Q: How does a binder grip a surface that mixes flexible, positively charged side chains with exposed methionines and aromatic rings? That is the problem at this site on a blue (type 1) copper domain-containing protein from Pseudomonadota.

Target: MNRIIPLVILVLFSTNGFSAASHSQLEHDFGKPGDADKVSRIIKLTQVDNMFLPAEVTVTEGETVRFVVKNGGNHKHEMLISSMAELKKAANMRRMYPDKEHTEAYLLQLEPGEQKELVWQFSTAGTVDFACPLPGHFKKMRGKIIVEKK

Starting minibinder: SEEELEEKMERVLEAAYDDIKGDPDFTEDELLELAAKGMLAAIYAKKGELSDPEKIDEYASEEELREMVERLRKKYRRVKRRKRREEAEEEQ

Here is the predicted structure of the unmutated complex.
Amino acid sequence: MNRIIPLVILVLFSTNGFSAASHSQLEHDFGKPGDADKVSRIIKLTQVDNMFLPAEVTVTEGETVRFVVKNGGNHKHEMLISSMAELKKAANMRRMYPDKEHTEAYLLQLEPGEQKELVWQFSTAGTVDFACPLPGHFKKMRGKIIVEKK
Amino acid sequence: SEEELEEKMERVLEAAYDDIKGDPDFTEDELLELAAKGMLAAIYAKKGELSDPEKIDEYASEEELREMVERLRKKYRRVKRRKRREEAEEEQ
Repeated sequence: MNRIIPLVILVLFSTNGFSAASHSQLEHDFGKPGDADKVSRIIKLTQVDNMFLPAEVTVTEGETVRFVVKNGGNHKHEMLISSMAELKKAANMRRMYPDKEHTEAYLLQLEPGEQKELVWQFSTAGTVDFACPLPGHFKKMRGKIIVEKK
Repeated sequence: SEEELEEKMERVLEAAYDDIKGDPDFTEDELLELAAKGMLAAIYAKKGELSDPEKIDEYASEEELREMVERLRKKYRRVKRRKRREEAEEEQ
């Protein structure tokens, strides 16, 4: 029985700090990496082959959320948080360049059985999309984050 | 080579068909434009002119994009016919 959280979870503190990362890499229309000390909510998501459970979650504008995501399926899955337009681009990149490395702060990549976390602060009310953009997964493996006004 | 490019086009369009079949939110035109940018990025990378495929818009002209989209559209029509035929046979 594996009770050890994968080493990748510790990567939350290994990003380049504030001095090395470009502003565009750290801040997006849908928000930015959150301060772990300001997390107000923990949202658990489960991946199966090929969907998220739940596929819709609600957060509050300005809120810092910790997503805890477990891959309960038998295939590698991703969770990429973005706009639908950017998710379509990401799916295209996975089709075009299946071996390309991806390191976006708003991306989780999970092997079967893995659990990983993403801390994110949502800055603008509206709808934020998420998906697994892997080839053959993208059509059915999507969800929405509803960001409600304060 | 040109043969490698044609094979890549075919593989990418087959995978794209599976991603958008029956998806009301993903138009064929969007799919072809994204695929065309990906193909142009591969071409520029092979020439040593592009290292990050996400920057393709800084290199490819609107005319190059249009020509690649039309090239892919013709190939995609054939891919769609083949995939639909295969699906019809599987339902029997």

A: It must satisfy charged and oily groups side by side. All structures and outcomes here are computed, not measured. Each mutant alters the running best binder, and the contact partners named are the target's.

Q: In helix 2, binder A35 grazes N92 and M96, and G38's backbone hydrogen-bonds to Y97. Does A35F/G38F hurt or help?

A: It hurts predicted binding badly, leaving no reliable pose. The rings probably crowd a close approach, though neither can be blamed alone.

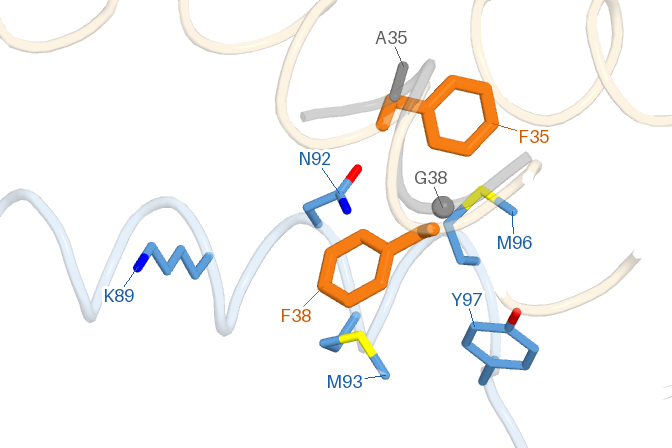
A35F/G38F overlaid on the earlier pose near target N92, M96 and Y97, with old side chains gray, new ones orange and target residues blue. Each close-up shows one of several predicted models, with close polar atoms joined by dashes; the discussion ignores those that don't recur across predictions.

Q: Binder L34, in helix 2, rests against K88, K89 and N92, its backbone bonded to N92. Does L34N weaken or strengthen binding?

A: It weakens predicted binding, and the pose becomes uncertain. Polar asparagine likely cannot replace leucine against the lysines' hydrocarbon stems.

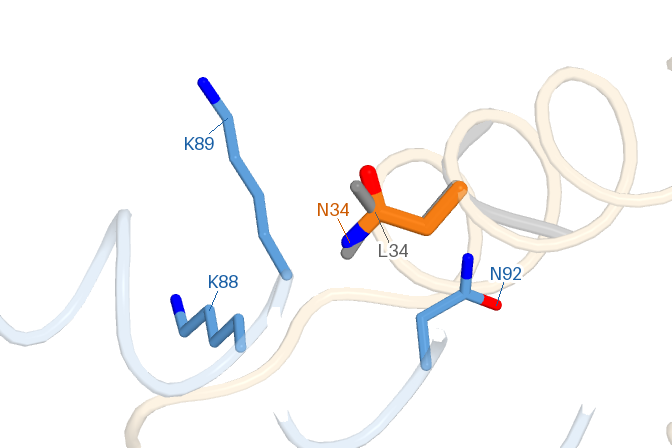
L34N overlaid on the earlier pose beside target K88, K89 and N92.

Q: Binder loop residue F26 lies against K88 and F138, and A42's backbone, in helix 2, bonds to Y97. Will F26W/A42Y engage the target more strongly?

A: Yes, it is predicted to, and becomes the running best. W26 keeps both partners, Y42 adds packing against Y97, and binder A35 gains a backbone bond to N92, though binder E54 leaves M93. More aromatic surface plausibly helps, but the credit is shared.

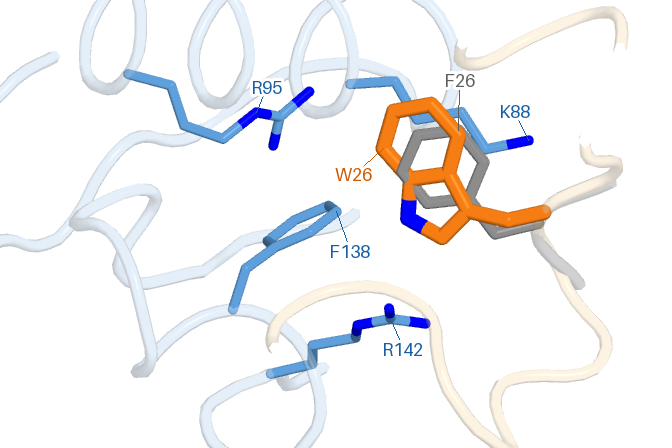
F26W among target K88, R95, F138 and R142.

Q: Binder A16, in helix 1, contacts R95; L31, in helix 2, grazes it; Y42 meets Y97. Does A16Y/L31E/Y42F hurt or help?

A: It hurts the prediction greatly. Y16 hydrogen-bonds to N92 and E31 forms a salt bridge with R95, but the backbone bonds of binder residues 35 and 42 disappear. The new contacts may cost the close fit.

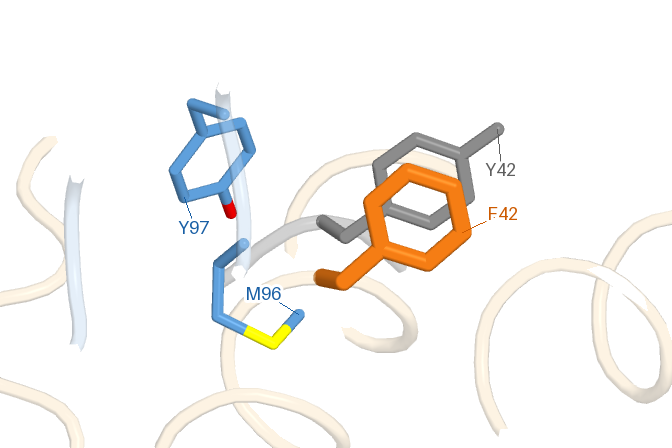
Y42F beside target M96 and Y97.

Q: In helix 1, binder A16 touches R95 and D18 skims K139. Does A16L/D18E weaken or strengthen binding?

A: Predicted binding weakens sharply. Both keep their partners, while binder Y42 stops packing against Y97. Bulk at 16 may shift the helices, but these contacts explain little.

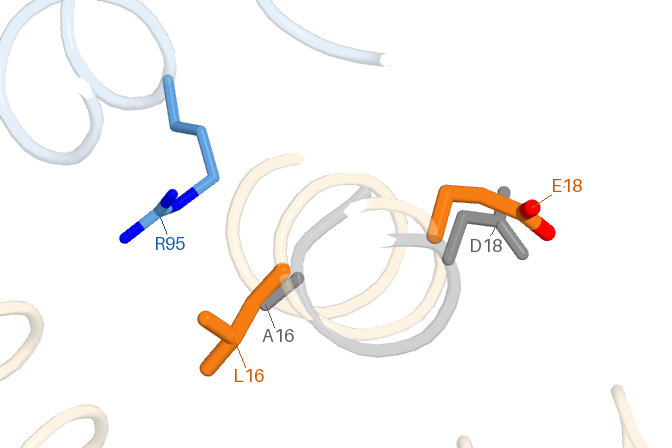
A16L/D18E near target R95.

Q: In the binder's loop, K21's backbone bonds to K139, and D23 touches K139 and pairs with R142. E30, in helix 2, pairs with K88. Will K21R/D23E/E30R engage more strongly?

A: No, far less strongly by prediction, with no trustworthy pose. Arginine at 30 plausibly repels K88, although the loop mutations may contribute.

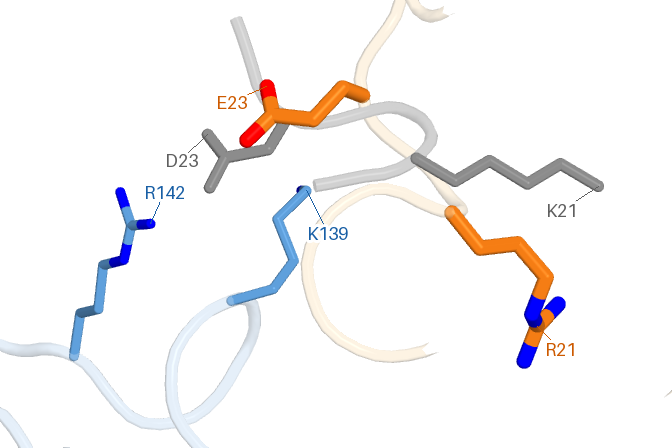
K21R and D23E near target K139 and R142.

Q: Binder A16 touches R95. In a later loop, P53 lies against M93, Y97 and K100, and E54 sits near like-charged E104. Does A16W/P53V/E54R hurt or help?

A: It hurts predicted binding substantially. W16 reaches A91, N92 and R95, but V53 loses K100, R54 finds no lasting partner, and binder A35 loses its N92 bond. Tryptophan's bulk or the loss of proline's rigidity could be responsible.

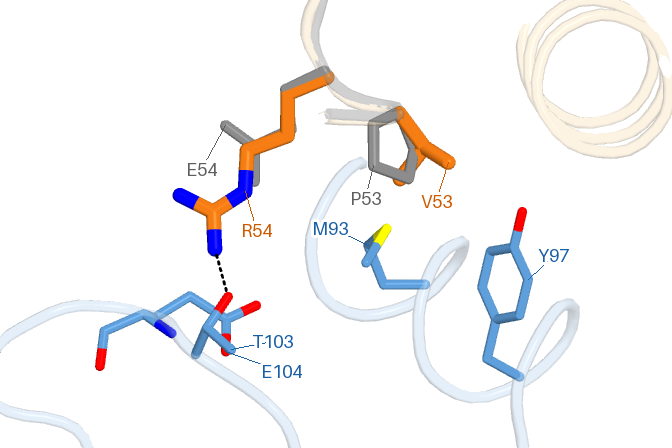
P53V/E54R near target M93, Y97 and E104, with the old binder overlaid on the new pose.

Q: Binder loop residue D25 pairs with R142 and bonds through its backbone to K88, while L31 brushes R95. Does D25S/L31A weaken or strengthen binding?

A: Neither; the prediction is steady and the running best stays. S25 keeps the K88 bond and hydrogen-bonds to R142, while A31 loses touch. Gains elsewhere, including binder E54 against M93 and K100, may offset binder K8 releasing M96.

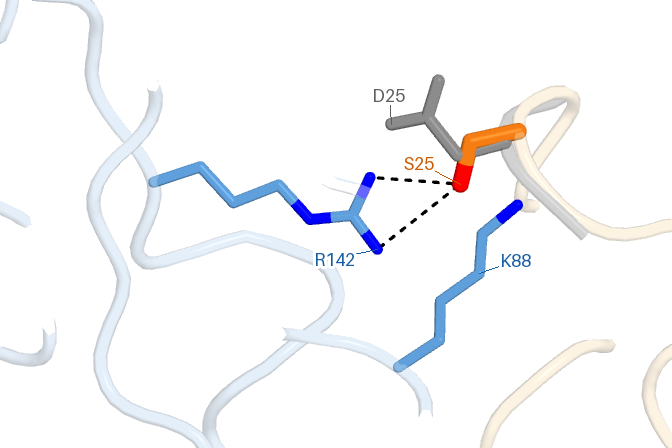
D25S beside target K88 and R142, with the old binder overlaid on the new pose.

Q: Binder K21 and G38 make backbone bonds to K139 and Y97, and E54 lies near E104. Will K21S/G38F/E54S engage more strongly?

A: No, much less strongly in the prediction. S21 keeps its bond, S54 has no steady partner, and F38 meets N92, M93 and M96. Binder L34, A35 and Y42 lose their backbone bonds, suggesting that the ring props helix 2 away.

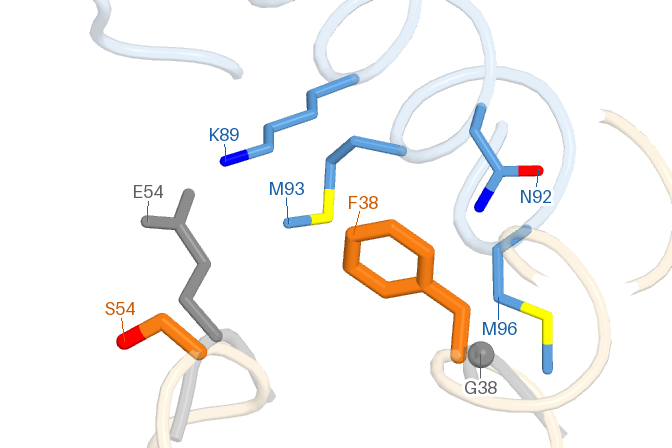
G38F and E54S, with target N92, M93 and M96 drawn and the old binder overlaid on the new pose.

Q: Binder K8, in helix 1, lies along M96 and bonds to its backbone. Does K8R hurt or help?

A: It hurts predicted binding. R8 keeps the bond but loses the packing, as does binder Y42 against Y97. The broader guanidinium tip may fit this corner poorly.

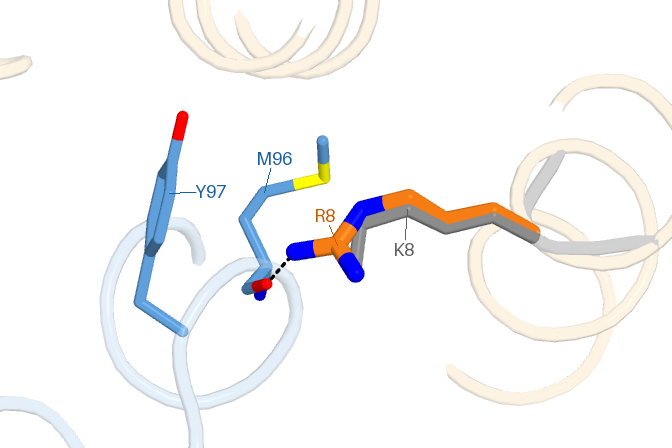
K8R near target M96 and Y97, with the old binder overlaid on the new pose.

Q: Binder A16's methyl group touches R95. Does A16G weaken or strengthen binding?

A: It strengthens predicted binding and becomes the running best. G16 only skims R95, and binder D18 gains a backbone bond to K139. Removing the methyl may let helix 1 settle better, consistent with the poor showing of every mutant carrying a larger residue here.

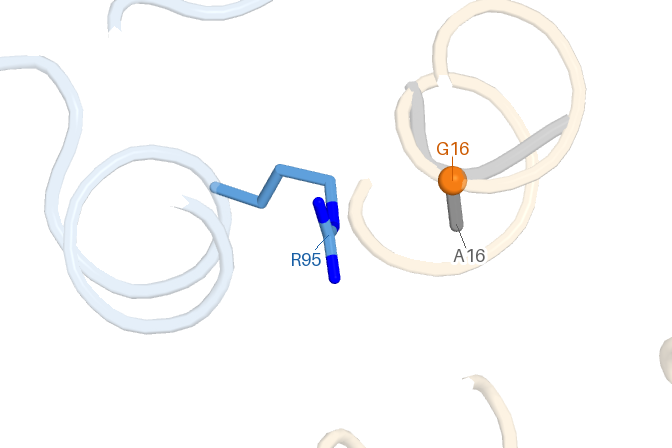
A16G beside target R95, with the old binder overlaid on the new pose.

Q: Binder E62, in helix 3, has no lasting target contact. Will E62K engage more strongly?

A: No, about as strongly by prediction, so it is not kept. K62 also lacks a partner, which probably explains why reversing the charge matters little.

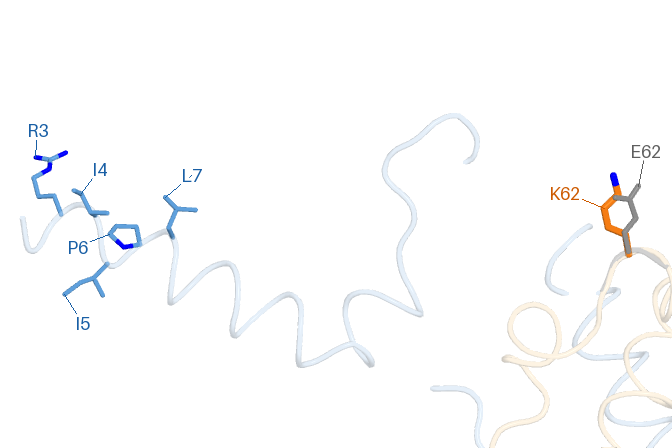
E62K with target residues R3 through L7.

Q: Binder D18 and D25 make backbone bonds to K139 and K88, D25 also pairs with R142, and loop residue S61 has no steady partner. Does D18N/D25E/S61V hurt or help?

A: It helps predicted binding, and all three join the running best. Both backbone bonds persist and V61 remains unengaged. E25 trades the salt bridge for packing against M84 and R142. Its extra reach may help, but no mutant isolates it.

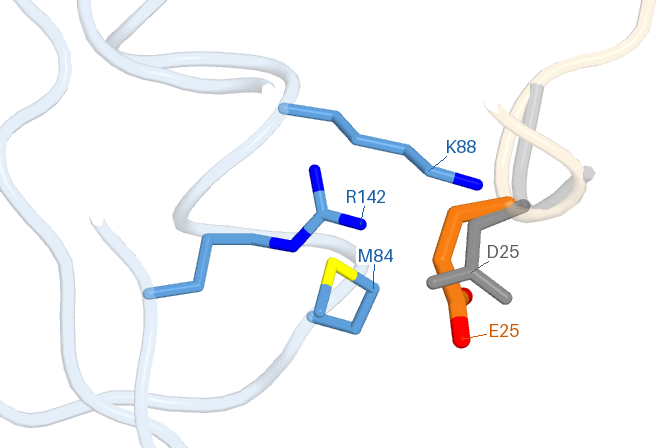
D25E among target M84, K88 and R142.

Q: Binder L31 makes only glancing contact with R95. Does L31I weaken or strengthen binding?

A: It weakens predicted binding. I31 still grazes R95 and binder E25 gains a salt bridge with K88, but binder A35 loses its N92 bond. Branching near the backbone may disturb helix 2.

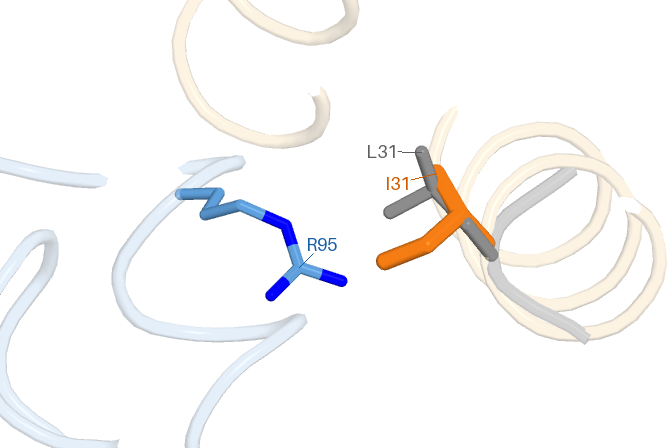
L31I near target R95, with the old binder overlaid on the new pose.

Q: Binder E30 pairs with K88, L31 skims R95, and L34 covers K88, K89 and N92. Will E30D/L31Q/L34I engage more strongly?

A: No, predicted binding falls steeply. D30 retains the salt bridge, but Q31 loses touch, I34 misses K89, and binder A35's N92 bond goes. Shape seems to matter even when charge is conserved.

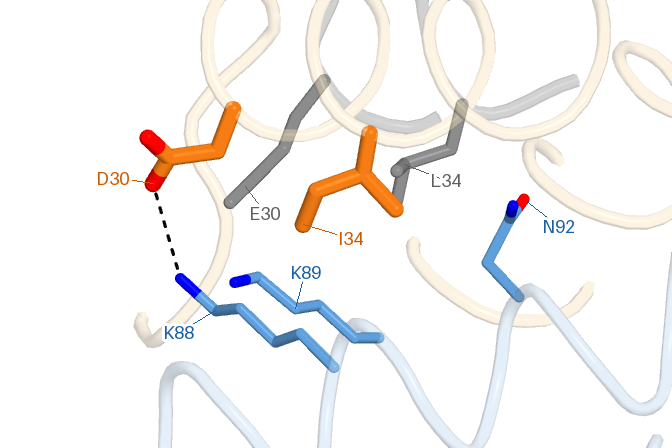
E30D and L34I beside target K88, K89 and N92.

Q: Binder W26 rests against K88 and F138, and A35's backbone bonds to N92. Does W26R/A35Y hurt or help?

A: It hurts the prediction severely, and no dependable pose remains. Arginine brings positive charge beside K88, and tyrosine may crowd N92; either could be the cause.

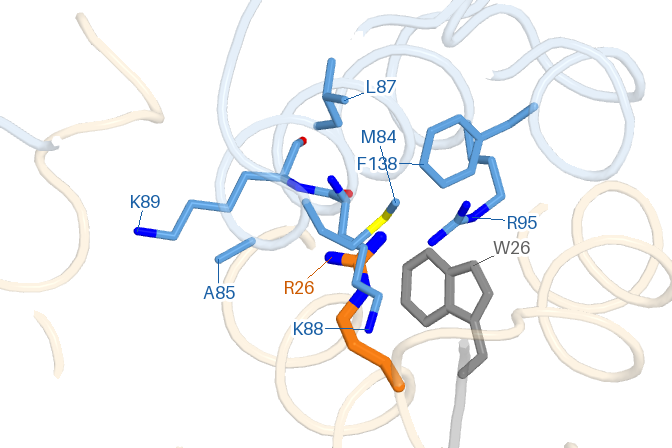
W26R overlaid on the earlier pose near target K88, R95 and F138.

Q: Which design is best overall?

A: The one carrying A16G/D18N/D25E/F26W/A42Y/S61V, predicted to bind far better than the start, with a confidently modelled interface.

Final binder: SEEELEEKMERVLEAGYNDIKGDPEWTEDELLELAAKGMLAYIYAKKGELSDPEKIDEYAVEEELREMVERLRKKYRRVKRRKRREEAEEEQ

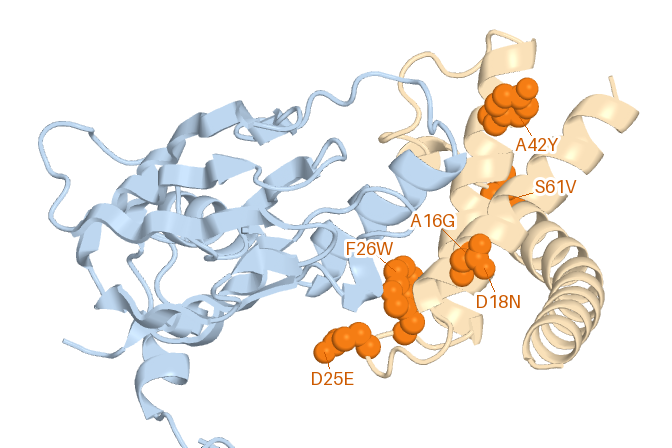
The final complex, with target pale blue, binder pale orange and side chains that differ from the start as orange spheres.

Q: What does this target want from a binder?

A: The predictions favor acids facing its positive charges: binder D19, D23 and E30 against target R95, R142 and K88. They favor hydrophobic cover alongside, with binder W26 against target K88 and F138, L34 across K88, K89 and N92, and V12, M39, Y42 and P53 around the patch formed by M93, M96 and Y97. Lysine suits binder position 8, leucine suits 31, and glutamate at 25 reaches target M84.

They also favor small residues at binder positions 16, 35 and 38, apparently leaving room for backbone bonds to target N92 and K139. Avoid bulk there, asparagine at 34, and probably positive charge facing target K88. Extra side-chain contacts appear to be a poor trade when they cost that close fit.